Researcher: What kind of surface does the nanobody cover on this target, a cold shock domain-containing protein from Terriglobia?

The target sequence, possibly one domain of the protein, is: MPAGEQGGSVVTYFEAKGFGFLRPDDGGRDIFFHVSRLTEGLATELRPGTRVLYELGMDRTGKMAASSVRIAPAE

The starting nanobody is: QLQLVESGGGLVQAGGSLRLSCTASGSADVPGWFRQGPGKEREFVAVISDDSSIIYYVDSVKGRFTISRDNAKNTLYLQMNSLKSEDTAVYYCAAIRLEESDWRFYWGKGTRVTVSS

Here is the predicted structure of the unmutated complex.
Amino acid sequence: MPAGEQGGSVVTYFEAKGFGFLRPDDGGRDIFFHVSRLTEGLATELRPGTRVLYELGMDRTGKMAASSVRIAPAE
Amino acid sequence: QLQLVESGGGLVQAGGSLRLSCTASGSADVPGWFRQGPGKEREFVAVISDDSSIIYYVDSVKGRFTISRDNAKNTLYLQMNSLKSEDTAVYYCAAIRLEESDWRFYWGKGTRVTVSS
């Protein structure tokens, strides 16, 4: 696994609560994310299908949560 | 610290039902249920917000499992209906506490559910 960011897409985002789930491009289990870790892009862009780049948490979360997430740049 | 205690697991025939309970020593921002099947990684099953306005289920359990909470008892429930052998797993009550710039997962010890065919 390359160091740094991985690609994925938003499965759902609950705007009123500030959290959601993303699906890794490599087909792994859905990953929890919280908008406080959104490092680039606007929270209003978080919709099902939105492309994101993320890093997995390496602590007690055991890679079940994104330690950072950002909206992927357009091509 | 936040402590979570699960109960309600057991052996059940396929097609049957079980209700899991989890009592927490305090509140959590994103309480939920997780499971780990034999030889598999731990996965999300269902989460519910603290006011029950937001509920998320993984696709494999939609329509069969219902997460709920009893605010008066500080208890989280998972009603599991139409159980299948692939639902066999240790089920964990978990909570995610959100802090200013961080969050933490808290886990119970788990309760075993075995679905026989």
């Amino acid at each position: 696994m390359p160091a740094g960011e991985q690609g994925g897409s938003v499965v759902t985002y609950f705007e009123a609560k500030g959290f959601g789930f993303l699906r890794p491009d490599d087909g792994g289990r859905d990953i929890f994310f919280h908008v406080s870790r959104l490092t680039e892009g606007l929270a209003t862009e978080l919709r099902p299908g939105t492309r994101v780049l993320y890093e997995l948490g390496m602590d007690r979360t055991g890679k079940m949560a994104a330690s950072s997430v950002r909206i992927a740049p357009a091509e | 610290q936040l402590q979570l205690v699960e109960s309600g697991g057991g052996l059940v025939q396929a097609g049957g039902s079980l209700r899991l309970s989890c009592t927490a020593s305090g509140s959590a921002d994103v309480p939920g249920w997780f499971r780990q099947g034999p030889g598999k990684e731990r996965e999300f099953v269902a989460v519910i917000s603290d006011d029950s306005s937001i509920i998320y289920y993984v696709d494999s359990v939609k329509g069969r499992f219902t997460i709920s909470r009893d605010n008066a008892k500080n208890t989280l429930y998972l009603q599991m209906n139409s159980l299948k052998s692939e639902d066999t797993a240790v089920y964990y009550c978990a909570a995610i506490r959100l802090e200013e710039s961080d969050w933490r997962f808290y886990w119970g010890k788990g309760t075993r559910v075995t679905v026989s065919s």

Modeller: It is a face of strands bearing Phe14, Phe19, Phe21, Phe32 and His34, bordered by polar loop residues such as Lys17, Asp30, Ser36 and Arg37. Numbering runs sequentially along each chain, with no antibody scheme. All structures and outcomes here are computed, and none is measured.

Researcher: The first step is Y56M. What does the binder's Tyr56 touch beforehand?

Modeller: That is unknown, because the starting design has no reliable placement on the target. The variant ranks worse. It has no reliable placement either, so contacts cannot explain the cost of trading the ring for a flexible chain.

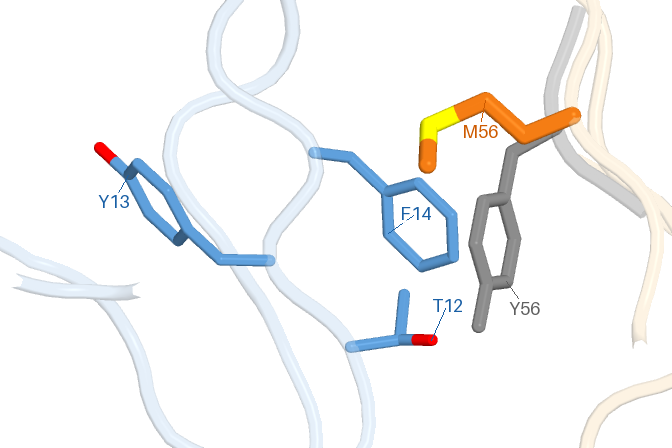
Y56M, with the old side chain in gray, the new one in orange, and target Thr12, Tyr13 and Phe14 in blue. Each close-up shows one of several predicted models, with close polar atoms joined by dashes; only those that persist from model to model count as bonds in the text.

Researcher: How about D51S+I55V+Y56N+R104K, again on the starting design?

Modeller: That set is predicted to bind worse. It removes a negative charge and an aromatic ring alongside two conservative replacements, but the pose stays uncertain and no single cause can be picked out.

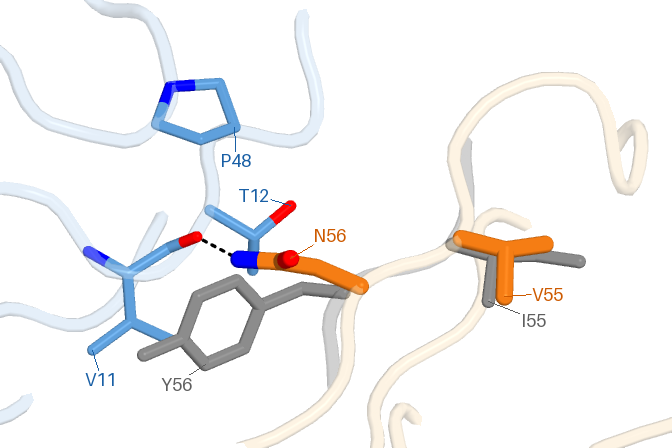
Y56N and I55V, with target Val11, Thr12 and Pro48.

Researcher: Y56F keeps the ring and removes only the hydroxyl. What happens?

Modeller: It is predicted to diminish binding. The hydroxyl may therefore be useful, although neither design is docked firmly enough to reveal a partner for it.

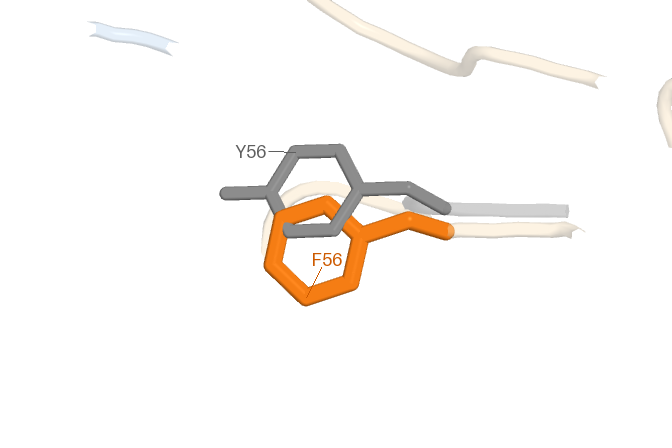
Y56F, with no target residue near enough to draw.

Researcher: And F105W, which enlarges an aromatic side chain in the binder's long CDR3 loop?

Modeller: The contacts of Phe105 are undefined at this stage. The replacement is predicted to be tolerated, ranking about level, so the start remains the incumbent, the design each step builds on. Trp105 does lie against target Phe32 and Met64 and hydrogen-bonds to the Met64 backbone, but these plausible contacts bring no clear advantage.

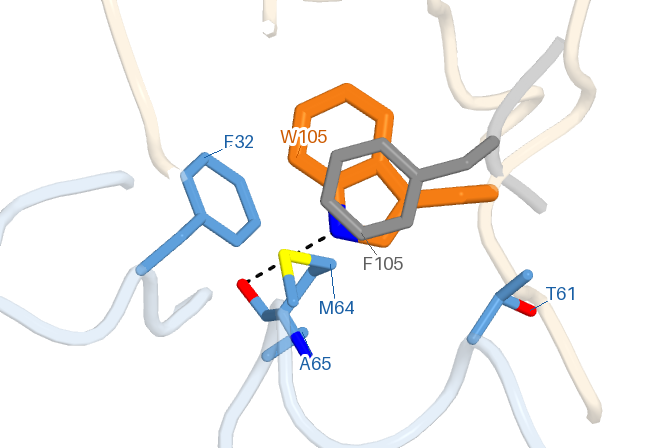
F105W, with target Phe32, Thr61, Met64 and Ala65.

Researcher: What comes of V30L+I54N+L98F+F105L, which alters four hydrophobic binder residues with no assigned partners?

Modeller: The combination ranks worse. It yields no dependable pose, so the structure offers no explanation.

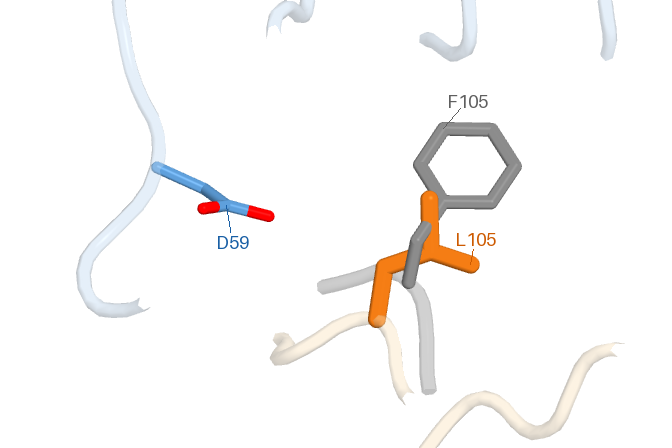
F105L, with target Asp59.

Researcher: And I54V+Y56L+D102E+W103Y, from the same unplaced start?

Modeller: It is predicted to be damaging. Several side chains shrink while the acidic one lengthens, but with the docking still unresolved, I cannot say which matters.

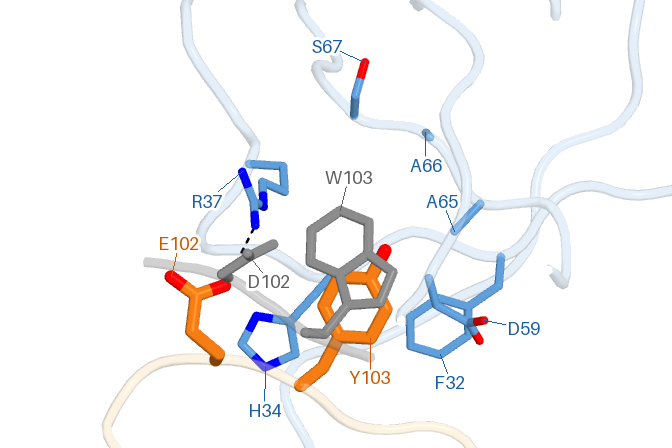
W103Y and D102E, with target residues including Phe32, His34 and Arg37.

Researcher: E99T puts a short, neutral side chain in place of a CDR3 glutamate. How does it fare?

Modeller: Glu99 has no contacts that can be trusted. The variant ranks far better and becomes the incumbent. The binder now has a defined pose, with the backbone of Thr99 hydrogen-bonded to target His34. Glutamate has the same backbone atoms, so the benefit is probably indirect: threonine may favor a suitable loop shape, or remove a charge that sits poorly near the aromatic face.

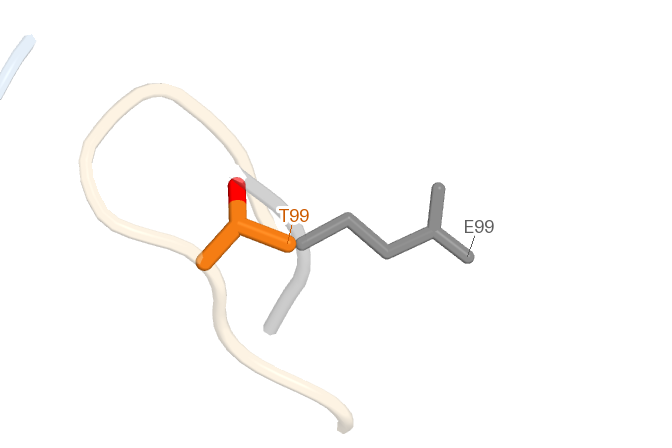
E99T, with no target residue within drawing range.

Researcher: With Thr99 carried forward, what does Y56G+I96Y+E100T do?

Modeller: In the incumbent, Tyr56 rests on target Phe14 and Phe21 and hydrogen-bonds to Asp30. Binder Ile96 meets target Phe32, while Glu100 only grazes target His34 and Ser36. The variant is predicted to bind far worse, and its pose becomes uncertain. Glycine removes both ring and hydroxyl, and tyrosine at 96 could crowd Phe32, though these effects are not separated.

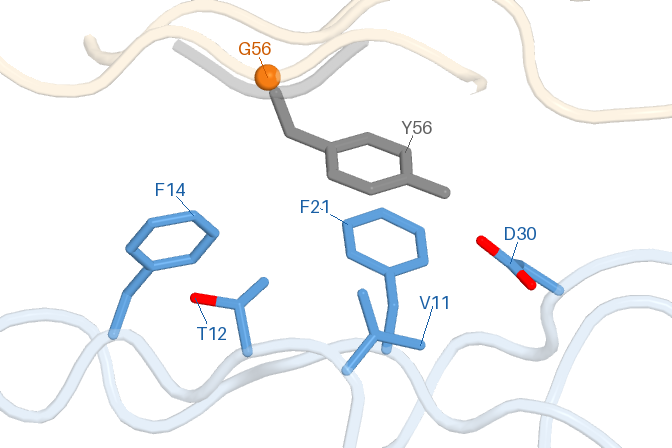
Y56G, with target Val11, Thr12, Phe14, Phe21 and Asp30.

Researcher: What about V30L alone?

Modeller: Binder Val30 sits against target Phe19. Leucine is predicted to diminish binding sharply, leaving no trustworthy pose. Both residues are hydrophobic, so I suspect the longer side chain fits poorly with the loops as this incumbent arranges them.

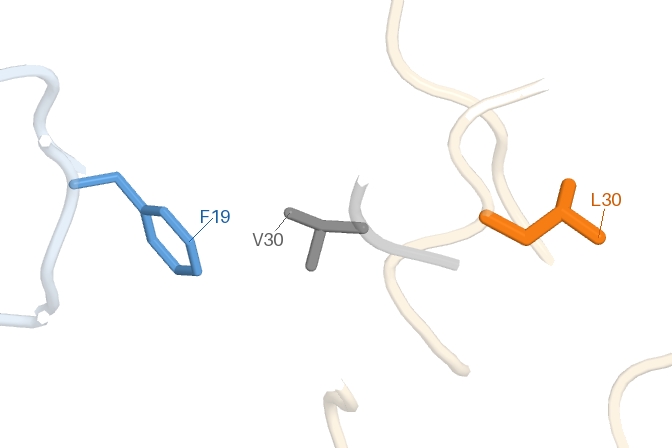
V30L, with target Phe19.

Researcher: Next is I54Y+Y56E+L98I+T99V. What do those residues touch?

Modeller: Binder Ile54 contacts target Phe14 and Lys17, and Leu98 contacts target Phe19, while Tyr56 and Thr99 make their hydrogen bonds. This step ranks far worse, with no settled placement. One plausible contributor is Glu56, which brings a negative charge to a site beside target Asp30 and two phenylalanines.

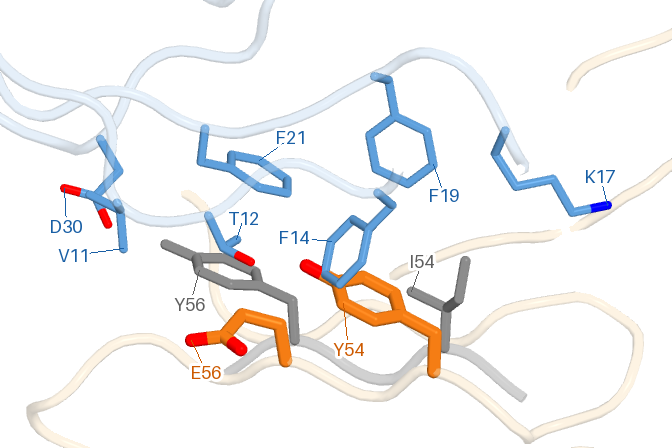
Y56E and I54Y, with target residues including Phe14, Lys17, Phe21 and Asp30.

Researcher: T99V+E100G+W103Y stays within CDR3. How does it compare?

Modeller: Binder Trp103 lies across target Phe32, His34, Arg37 and Ala65, with Thr99 and Glu100 also near His34. The set is predicted to be severely damaging, and no new contacts can be assigned. Valine keeps threonine's shape without its hydroxyl, glycine loosens the loop, and tyrosine changes the ring, so any of them might contribute.

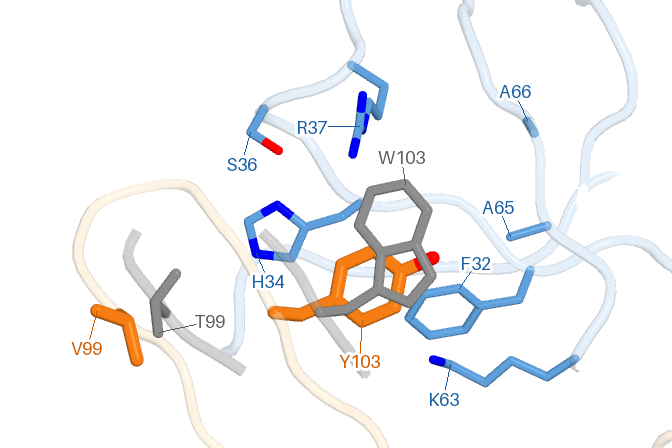
W103Y and T99V, with target residues including Phe32, His34, Ser36 and Arg37.

Researcher: And S49R+Y56N+D102S?

Modeller: Binder Ser49 just brushes target Lys17, Tyr56 covers target Phe14 and Phe21, and Asp102 forms a salt bridge with target Arg37. Predicted binding is much worse, and the pose is no longer clear. The likely costs are the missing ring, the missing acid and a positive charge introduced near Lys17, in unknown proportions.

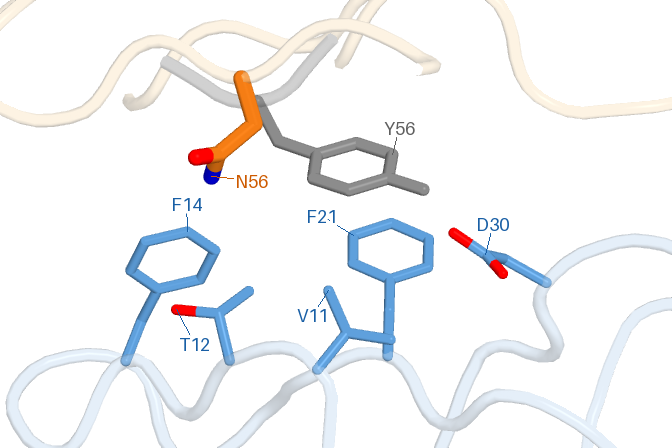
Y56N, with target Val11, Thr12, Phe14, Phe21 and Asp30.

Researcher: S101G removes one small side chain. What follows?

Modeller: Binder Ser101 hydrogen-bonds through its backbone to target Ser36. Glycine ranks far worse and leaves the docking unresolved. It could in principle make the same bond, so its extra flexibility may unsettle the loop that presents that backbone.

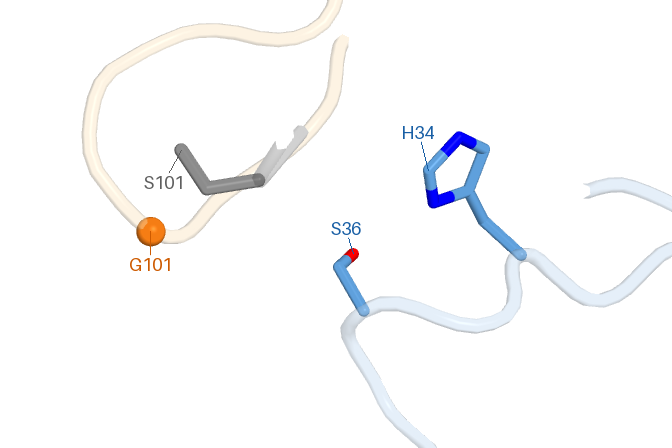
S101G, with target His34 and Ser36.

Researcher: How does V30I+V47P+Y56F+S101T do?

Modeller: Binder Val30 and Val47 touch target Phe19 and Phe21 respectively, while Tyr56 and Ser101 bond to target Asp30 and Ser36. These replacements are predicted to diminish binding greatly, and no convincing pose remains. Proline may distort the framework strand, and phenylalanine cannot donate the bond to Asp30, but neither effect is isolated here.

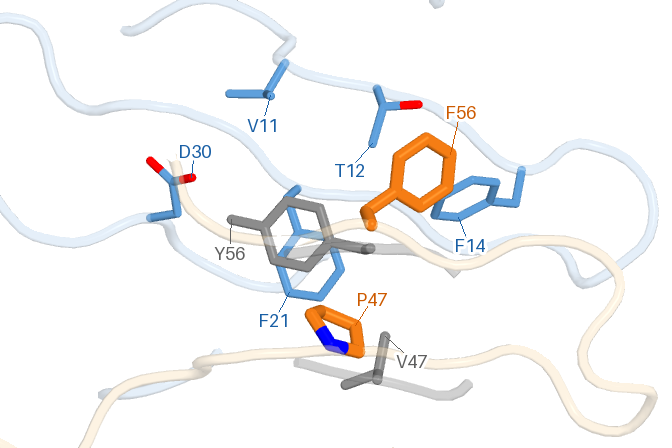
Y56F and V47P, with target residues including Phe14, Phe21 and Asp30.

Researcher: What about V30K+V47W+D102I+F105L?

Modeller: Besides those two valines and the salt-bridging Asp102, this alters binder Phe105, which nestles against target Phe32, Thr61, Met64 and Ala65. The variant ranks far worse and cannot be placed with confidence. It adds charge at one hydrophobic contact and bulk at another, while removing an acid and a ring, so several mismatches are possible.

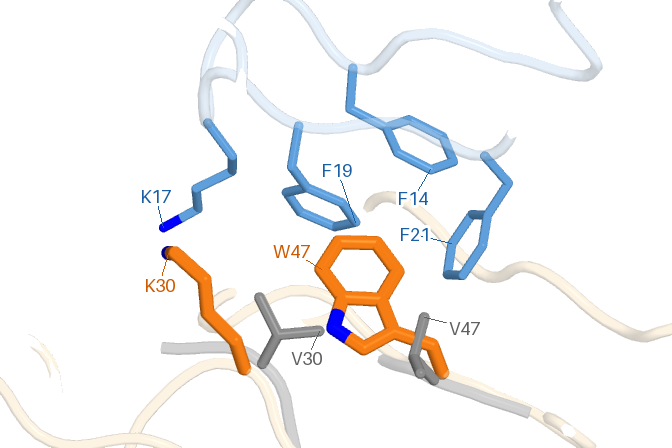
V30K and V47W, with target Phe14, Lys17, Phe19 and Phe21.

Researcher: And Y56W+E100Y+W103F?

Modeller: Binder Tyr56 and Trp103 each cover target aromatics, whereas Glu100 is marginal. The set is predicted to boost binding and becomes the incumbent. Trp56 contacts target Thr12, Phe14, Phe21 and Asp30 and keeps the hydrogen bond to Asp30, presumably because tryptophan, like tyrosine, pairs a ring with a donor. Phe103 retains the old partners and adds target Thr61, while Tyr100 makes no lasting contact.

Elsewhere, binder Asp29 gains a salt bridge to target Lys17, Pro31 takes over target Phe19 from Val30, and Val47 reaches target Phe14. Binder Glu43 and Ile54 let go of target Arg29 and Lys17 respectively. The credit belongs to the whole set.

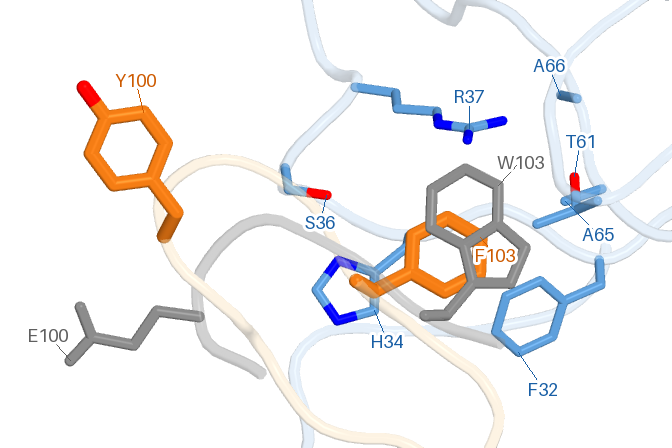
W103F and E100Y, with target residues including Phe32, His34, Arg37 and Thr61.

Researcher: From there, V30L+P31M+W56Y+Y100E changes two neighbors and reverses two replacements. What is the result?

Modeller: Beforehand, binder Pro31 touches target Phe19, Trp56 occupies the patch around target Phe14, and Val30 and Tyr100 have no stable partners. This step is predicted to be advantageous and gives a new incumbent. The pose shifts: Leu30 now meets Phe19, and Met31 has no consistent contact. Tyr56 covers target Val11, Thr12, Phe14 and Phe21 and bonds to Asp30, while Glu100 again skims target His34 and Ser36.

Binder Glu43 regains target Arg29, and Ile54 picks up target Lys17 and Phe19. The binder's Asp29 salt bridge goes, as do the contacts of its Phe44 with target Phe32 and Met64. This design differs from the poorly ranked V30L variant only by P31M+W103F, which suggests that leucine's fit depends on its setting, perhaps on losing the rigid proline next door.

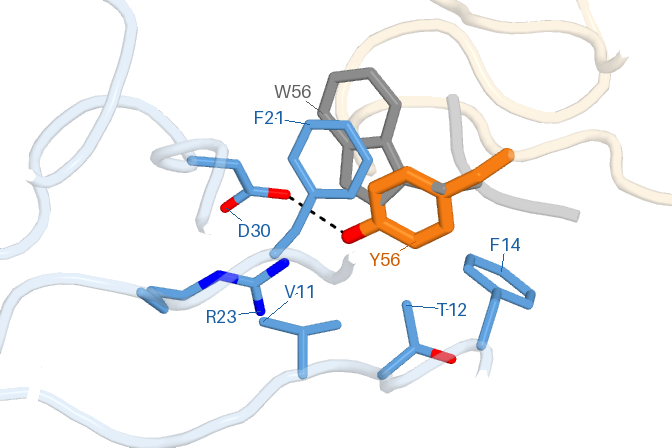
W56Y, with target Val11, Thr12, Phe14, Phe21, Arg23 and Asp30.

Researcher: Which design ranks best overall?

Modeller: That one, which carries V30L+P31M+E99T+W103F relative to the start. It ranks far better than the start and has a confidently predicted interface.

Its sequence is: QLQLVESGGGLVQAGGSLRLSCTASGSADLMGWFRQGPGKEREFVAVISDDSSIIYYVDSVKGRFTISRDNAKNTLYLQMNSLKSEDTAVYYCAAIRLTESDFRFYWGKGTRVTVSS

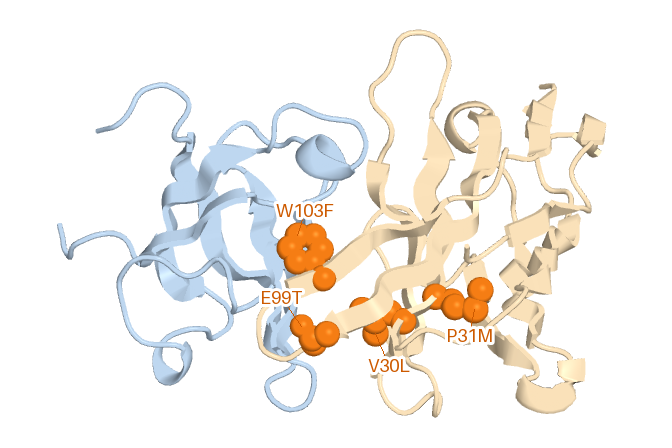
The whole complex, with the target in pale blue, the binder in pale orange, and side chains that differ from the start as orange spheres.

Researcher: So what does this target want from a binder?

Modeller: The predictions favor hydrophobic cover for its aromatic face, with polar partners around the rim. At binder position 56, they favor a ring with a hydrogen-bond donor, tyrosine or tryptophan, serving target Phe14, Phe21 and Asp30 together. Binder Ile96, Phe103 and Phe105 gather on target Phe32, Phe44 and Val47 meet target Phe21, and Leu30 and Ile54 cover target Phe19. At the rim, binder Asp50, Asp59 and Asp102 pair with target Lys17, Arg23 and Arg37 respectively, though no step isolates those bridges.

The clearest single-replacement evidence in CDR3 favors threonine over glutamate at 99 and serine over glycine at 101, small polar residues whose backbones bond to target His34 and Ser36. The predictions also argue against removing the ring or the donor at 56, and against introducing leucine at 30 without accompanying changes. Charge at 30, proline or bulk at 47, and loss of the acid at 102 deserve caution too, though they appear only in combinations.